# Nanobody mutants against TusB

The target is protein TusB from Enterobacterales.

Target sequence: MLHTLMTSPFRCDLSAILRLLAAGDDVLLLQDGVIAALDGSAPLEALLKAPINLYVLKEDLEARGLLAQISPRATVVGYTDFIQLAVRNPQQMAW

Starting nanobody, numbered sequentially along the chain: EVQLVESGGGLVQPGGSLRLSCAASGFIFRLYSMSWVRQAPGKGLEWVADISYDGSRAYYVDSVKGRFTISRDNAKKSLYLQMNSLRAEDTAVYYCARSLNGGFGAERIYHRGQGTLVTVSS

Here is the predicted structure of the unmutated complex.
């Protein structure tokens, strides 16, 4: 399943999102959700403890000036990769 | 369907070298971290090395650091393990595996191939 997080993890119930993650799920950080990939942040640590793949959209990081501050543990992807990831996941959940 | 096919195993003497290859299909290879794991006779799986989706970062178990090099070619959908200075304790079946991004280790392995046997013996 693909989970898309489009809101800041500081402005939503991150614990609710974490409870819905299953092993092997993909999590894609978009828009303000890219803040969850900041190196050393509590939301990042929570996501990385889950058995999921963590992706973050490069274009949204660049728009916010955050690219240099992203954890190397998050996979930075472009728009083409985002579309392919969305197309290949028949079940999706937006946050 | 995810398919991972390993090759390049064989019999080598201690101190020798081998290069393992893995051909991937059935998934978008460039979006996933990849690992090599191994299983020695009568032992459990041991994580050996991991490489990030774009090849920019590589991680190794301490026992192989400086001797093994993991690499990938996303255009060819291929994963490699160059093994130098081989020792008897490196004898194992080696598996190519798709791993969860954002970490490394055996608990993050979610799909693997059938394996290729490496025997290091005099």

All structures and binding changes described here are computational predictions, not experimental observations.

Mutant 1. The binder receives Ile28→Pro in CDR1 and Tyr53→Ser in CDR2. The starting design cannot be placed reliably on the target, so neither old residue has assignable contacts. Scoring the pair suggests essentially unchanged binding, and the start remains the running best. The mutant's placement is just as uncertain, so the tie says little about either position.

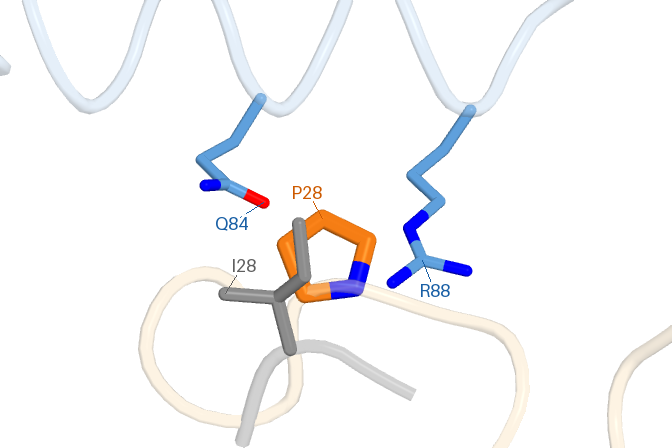
Ile28→Pro with target Gln84 and Arg88, showing the old side chain in gray, the new one in orange and target residues in blue. Only one of the repeated predictions is pictured each time, with dashes for its possible hydrogen bonds; the discussion ignores those that don't recur across predictions.

Mutant 2. Phe104→Tyr and Tyr110→Glu change CDR3, again with no dependable earlier contacts to compare. Against the target, this form is predicted to perform better than the running best, and both mutations are carried forward. The binder now takes up a defined position, in which Glu110 grazes target Gly24 and Asn53 while Tyr104 makes no lasting contact. These sparse contacts do not explain the gain.

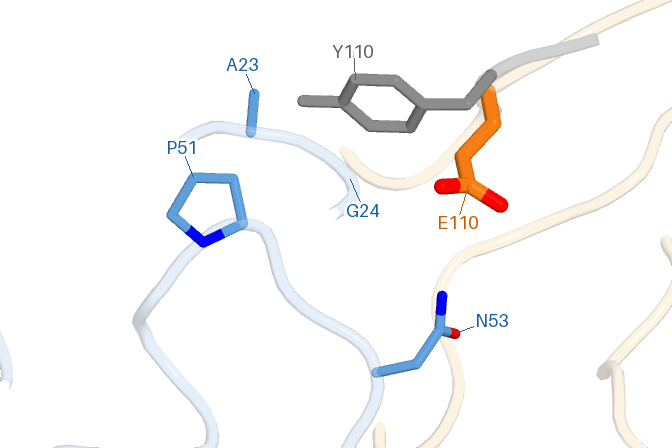
Tyr110→Glu with target Ala23, Gly24, Pro51 and Asn53.

Mutant 3. Tyr32→Phe in CDR1 is paired with Asn101→Asp in CDR3. Both old residues rest against target Asn53. Asn101 also hydrogen-bonds to Asn53 through its backbone, and to target Thr75 and the Leu54 backbone through its side chain. In the model, the variant performs far worse than the running best. It has no reliable placement on the target. Aspartate's side chain cannot donate a hydrogen bond to a backbone carbonyl and is costly to shield from water, which may be the cause, though the lost Tyr32 hydroxyl could contribute.

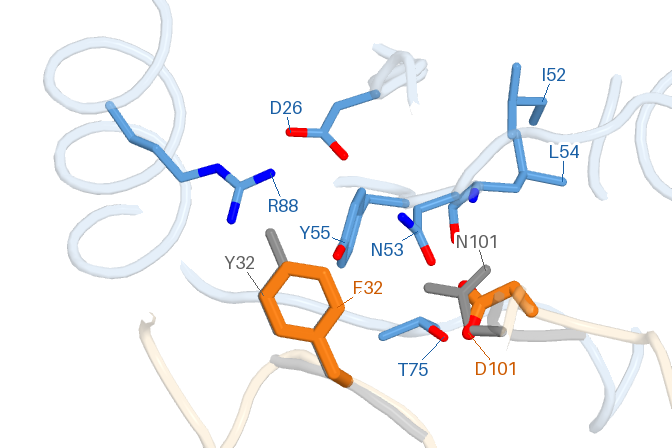
Asn101→Asp and Tyr32→Phe laid onto the earlier design's pose, with target Asn53, Leu54, Tyr55 and Thr75.

Mutant 4. Ile28→Thr and Leu31→Tyr both fall in CDR1. Ile28 lies against target Gln84, while Leu31 contacts target Asp81 and Leu85 and hydrogen-bonds through its backbone to target Tyr55. These mutations are predicted to strongly disfavor binding. No trustworthy bound arrangement remains. Tyrosine may be too bulky beside the target helix, and threonine offers less nonpolar surface than isoleucine, but the effects cannot be separated.

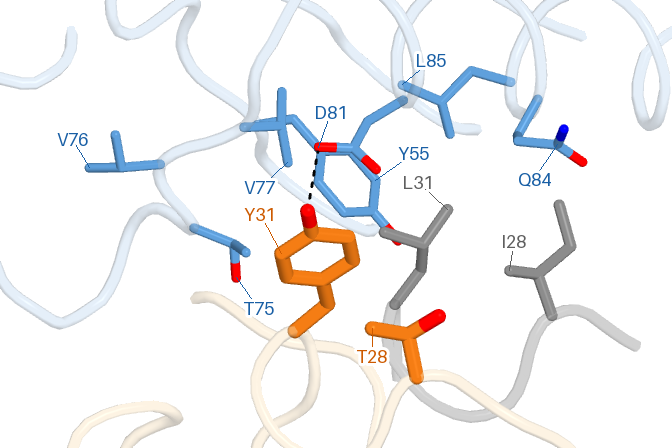
Leu31→Tyr and Ile28→Thr with target Tyr55, Asp81, Gln84 and Leu85.

Mutant 5. Tyr32→Gln and Tyr53→Val replace aromatic rings in CDR1 and CDR2. Tyr32 leans on target Asn53, and Tyr53 covers target Thr75 and hydrogen-bonds to the Val76 backbone. With these mutations, predicted binding comes out stronger than for the running best, and both are kept. Gln32 hydrogen-bonds to target Asn53, Tyr55 and Arg88, whereas Val53 only brushes Thr75. The new polar contacts at position 32 plausibly outweigh what is given up at 53.

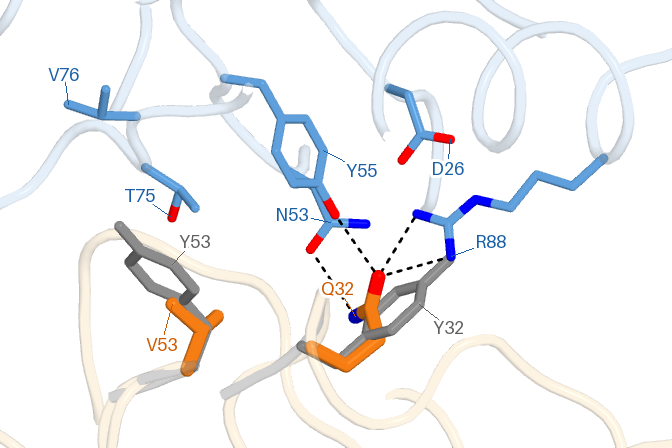
Tyr32→Gln and Tyr53→Val with target Asn53, Tyr55, Thr75, Val76 and Arg88.

Mutant 6. Ile28→Trp and Gln32→Met alter CDR1, where Ile28 touches target Gln84 and Gln32 bonds to target Asn53, Tyr55 and Arg88. Scoring these mutations suggests poorer binding, so neither is kept. Trp28 lies against target Thr80 and Gln84, but Met32 only skims the glutamine's former partners. Methionine has no amide to hold this polar patch, and the larger side chain at 28 apparently does not compensate.

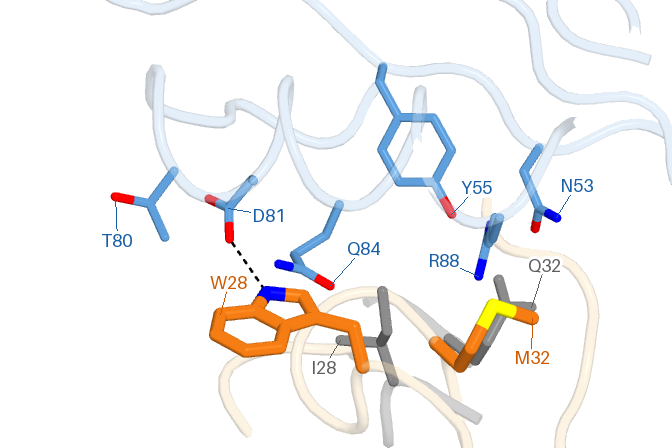
Gln32→Met and Ile28→Trp with target Asn53, Tyr55, Thr80, Gln84 and Arg88.

Mutant 7. Gln32→His in CDR1, Ser52→Asn and Val53→Tyr in CDR2, and Ser99→Leu in CDR3 come together. Gln32 bonds to target Asn53, Tyr55 and Arg88, and Ser52 has no regular partner. Val53 and Ser99 lightly touch target Thr75 and Asn53, respectively. This form is predicted to perform far better than the running best and replaces it. His32 hydrogen-bonds to target Arg88, while the restored Tyr53 lies over target Thr75 and Val76 and bonds to the Val76 backbone. Binder Asn52 and Leu99 add no direct contacts.

CDR3 also adjusts. Asn101 gains a backbone-to-backbone hydrogen bond with target Ile52, contact with Leu54 and a bond from its backbone to Arg73. Backbone bonds from binder Leu31, Asn101 and Gly102 to target Tyr55, Asn53 and Arg73, respectively, are lost. The tyrosine's coverage and a better-seated CDR3 may both help, but no single mutation can be credited.

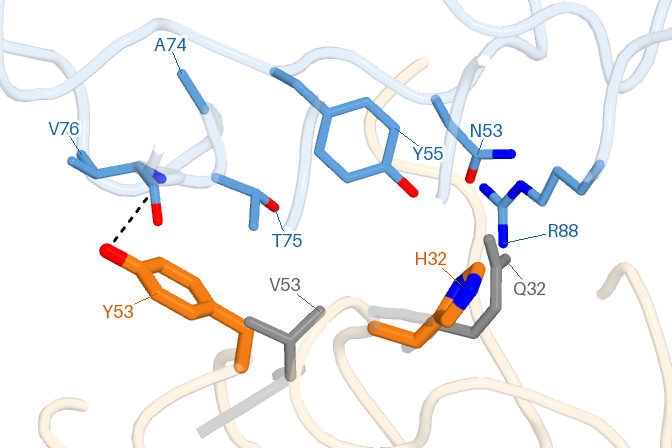
Gln32→His and Val53→Tyr with target Asn53, Tyr55, Thr75, Val76 and Arg88.

Mutant 8. Gly102→Asn and Gly103→Glu add side chains to CDR3. The glycines form backbone-to-backbone hydrogen bonds, Gly102 with target Ile52 and Gly103 with target Leu48 and Ala50. The variant is computed to perform far worse than the running best. Asn102 merely grazes target Leu48 and Arg73, and Glu103 holds no persistent contact. Binder Leu100 and Asn101 lose their contacts with target Ile52, and Asn101 no longer rests on Asn53, although Leu31 picks up target Leu85. The glycines probably allow a close backbone approach that these side chains obstruct.

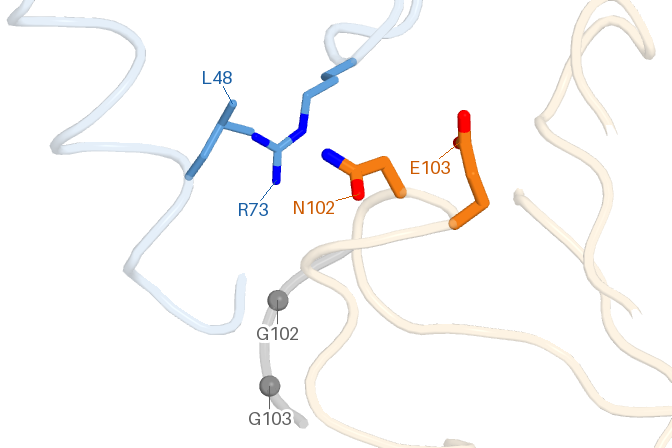
Gly102→Asn and Gly103→Glu with target Leu48 and Arg73, the old binder laid onto the new pose.

Mutant 9. Tyr53→Thr and Arg57→Leu in CDR2 accompany Asn101→Lys and Gly103→Tyr in CDR3. Tyr53 covers target Thr75 and Val76, and Arg57 meets target Pro72. Asn101 bonds to target Ile52, Leu54, Arg73 and Thr75, and Gly103 to target Leu48 and Ala50. Together the mutations heavily disfavor binding in the model. The mutant cannot be positioned with confidence. Large side chains at 101 and 103 likely crowd a closely fitted loop, though the CDR2 changes may also matter.

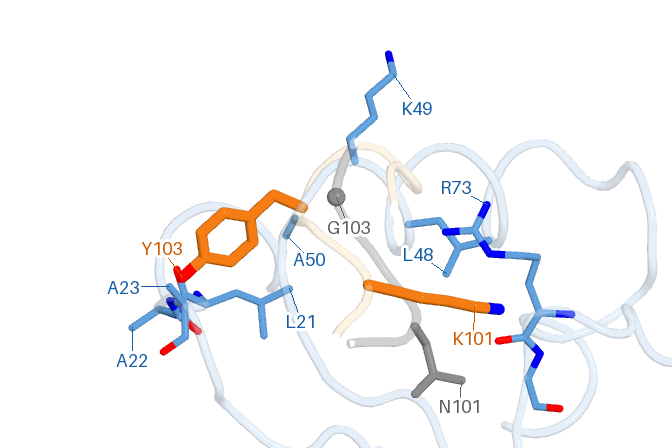
Asn101→Lys and Gly103→Tyr laid onto the earlier design's pose, with target Leu48, Lys49, Ala50 and Arg73.

Mutant 10. His32→Gln replaces the hydrogen-bond partner of target Arg88, and Tyr53→Ser replaces the ring over target Thr75 and Val76. With this pair, computed binding comes out far weaker than for the running best. Gln32 bonds only to target Asn53, and Ser53 finds no stable partner. Binder Arg57 and Leu100 come away from target Pro72 and Ile52, while Ile28 gains target Leu85 and Arg88 and binder Arg98 bonds to the target's Gly24 backbone. This suggests that the binder shifts, perhaps because serine is too small to support CDR2 against the target strand.

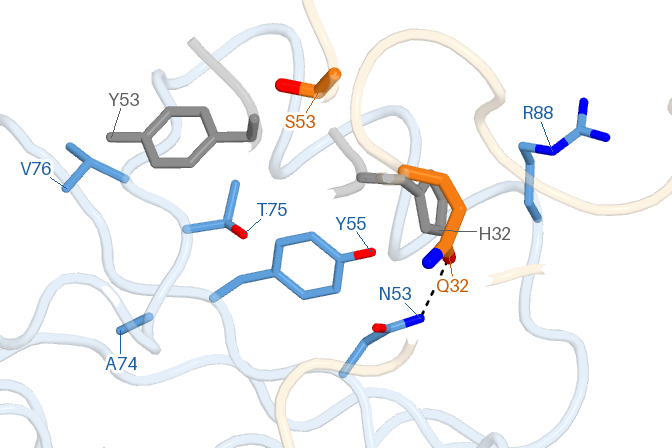
His32→Gln and Tyr53→Ser with target Asn53, Thr75, Val76 and Arg88.

Mutant 11. Arg30→Tyr and Leu31→Thr in CDR1 are combined with Tyr53→Asn and Gly103→Ala. Arg30 forms a salt bridge with target Asp81 and a hydrogen bond to Gln84, and Leu31 also touches Asp81. Tyr53 lies on target Thr75 and Val76, and Gly103 bonds to target Leu48 and Ala50. Scoring the set suggests much poorer binding. No dependable complex emerges. Loss of the salt bridge, reduced packing and crowding at 103 are all possible causes.

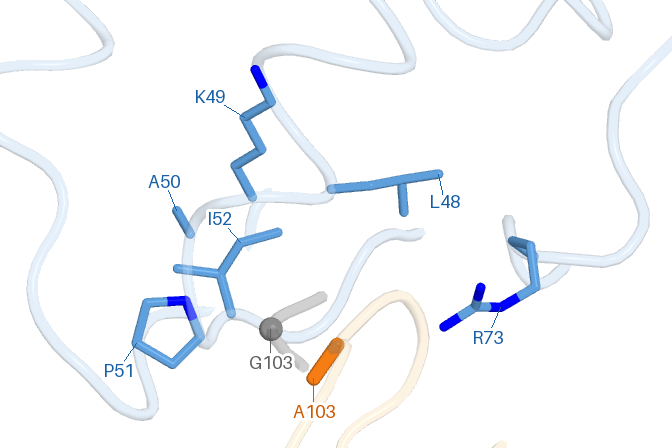
Gly103→Ala with target Leu48, Lys49, Ala50, Pro51 and Ile52.

Mutant 12. Arg30→Tyr and His32→Gln change the CDR1 residues that bond to Asp81, Gln84 and Arg88 along the target helix. Against the target, this form is expected to perform far worse than the running best. Tyr30 still touches and hydrogen-bonds to target Asp81, Gln32 bonds to target Tyr55, and Leu100 gains contact with target Gly24. A neutral hydroxyl is probably a poor substitute for the salt bridge, and the missing bonds to target Gln84 and Arg88 may add to the cost.

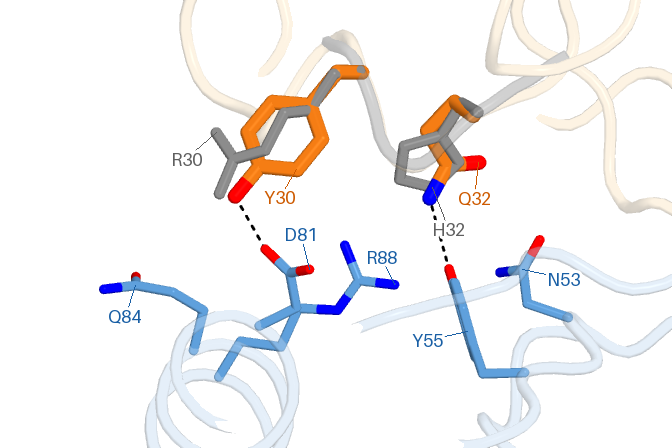
His32→Gln and Arg30→Tyr with target Tyr55, Asp81, Gln84 and Arg88.

Mutant 13. Leu31→Asp changes the CDR1 residue lying against target Asp81, and Glu107→Ile changes the CDR3 residue against target Pro51. The variant is predicted to perform far worse than the running best. Its position on the target is unresolved. Repulsion between the new Asp31 and target Asp81 is a reasonable explanation, although an effect of Ile107 cannot be excluded.

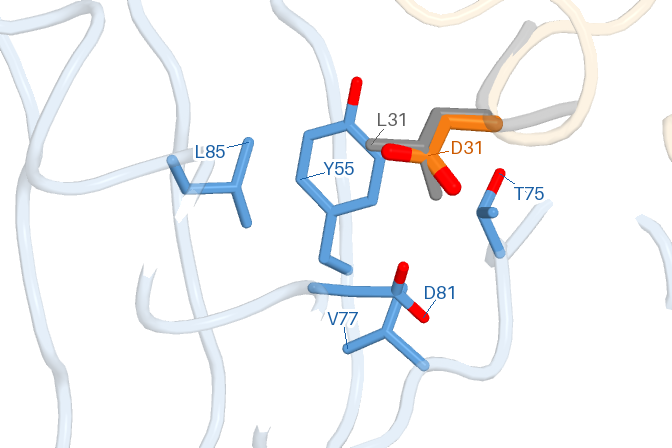
Leu31→Asp laid onto the earlier design's pose, with target Tyr55, Val77, Asp81 and Leu85.

Mutant 14. Ser33→Gly trims a CDR1 residue with no consistent target contact, and Glu107→Asp shortens the side chain resting on target Pro51. The pair has a roughly neutral influence on modelled binding, and the running best stays. Gly33 still has no steady partner, Asp107 only just reaches Pro51, and the Leu31 backbone regains its bond to target Tyr55. Neither the serine hydroxyl nor the glutamate's full length appears essential.

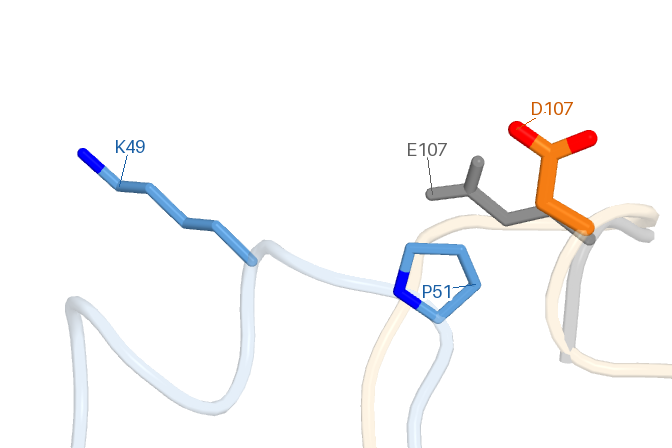
Glu107→Asp with target Lys49 and Pro51.

Mutant 15. Asn101→Arg and Tyr104→Trp enlarge residues in CDR3. Asn101 nestles against target Asn53 and Leu54 and bonds to Ile52, Leu54, Arg73 and Thr75, while Tyr104 leans on target Lys49. With these mutations, predicted binding comes out much weaker than for the running best. The model finds no convincing placement. Arginine is probably too long for the site that asparagine occupies, though the bulkier Trp104 may share responsibility.

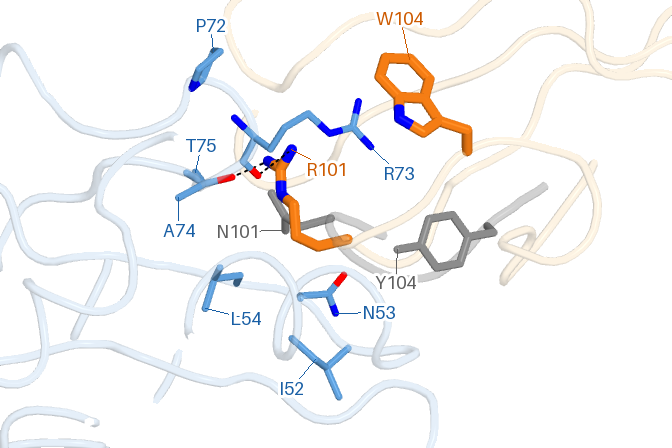
Asn101→Arg and Tyr104→Trp with target Ile52, Asn53, Leu54, Arg73 and Thr75.

Mutant 16. His32→Lys and Leu99→Asp introduce charges where His32 bonds to target Arg88 and Leu99 brushes target Asn53. Scoring them suggests far poorer binding, and they are not kept. Lys32 bonds to target Asn53 instead, Asp99 only skims that residue, and Asn101 loses its hydrogen bonds to target Ile52 and Arg73. Lysine may be repelled by Arg88, and either mutation could disturb the seating of CDR3.

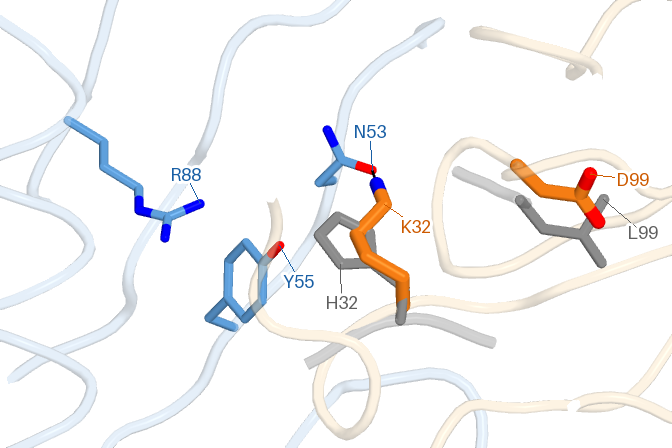
His32→Lys and Leu99→Asp with target Asn53, Tyr55 and Arg88.

The best design overall is mutant 7, which has a confidently modelled interface and is predicted to bind far better than the start. Its net mutations are Tyr32→His, Ser52→Asn, Ser99→Leu, Phe104→Tyr and Tyr110→Glu.

Final sequence: EVQLVESGGGLVQPGGSLRLSCAASGFIFRLHSMSWVRQAPGKGLEWVADINYDGSRAYYVDSVKGRFTISRDNAKKSLYLQMNSLRAEDTAVYYCARLLNGGYGAERIEHRGQGTLVTVSS

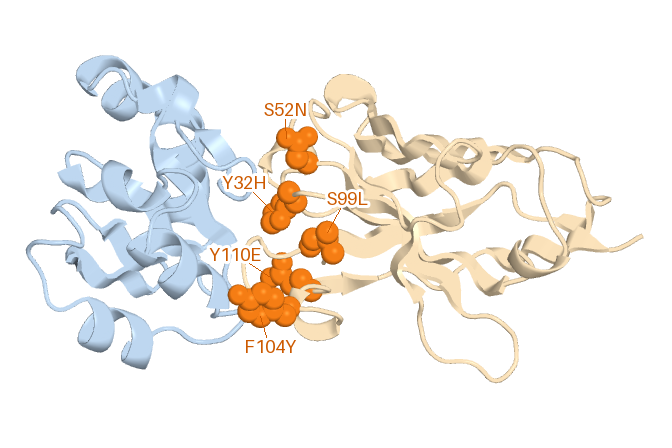
The whole final complex, with the target in pale blue, the binder in pale orange and side chains that differ from the start as orange spheres.

Against TusB, the predictions favor a CDR3 that fits closely against the target's backbone from Leu48 to Leu54. This calls for a small, neutral amide at binder position 101, which also reaches target Arg73 and Thr75, followed by glycines at 102 and 103. Binder Leu100, Tyr104 and Glu107 supply packing around target Lys49, Pro51 and Ile52.

In CDR1, they favor a positive Arg30 opposite target Asp81, aliphatic residues at 28 and 31, and a polar residue at 32 that can hydrogen-bond to target Arg88, with histidine serving in the best design. In CDR2, they favor Tyr53 over target Thr75 and Val76, although valine appears in one improved mutant, with binder Arg57 beside target Pro72.

Because every mutant carries several mutations, these single-position preferences are inferences. With that caveat, the predictions tolerate trimming at binder positions 33 and 107, and argue against a charged residue at 101, side chains at 102 or 103, an acid or large ring at 31, methionine or lysine at 32, small polar residues at 53, and loss of the charge at 30.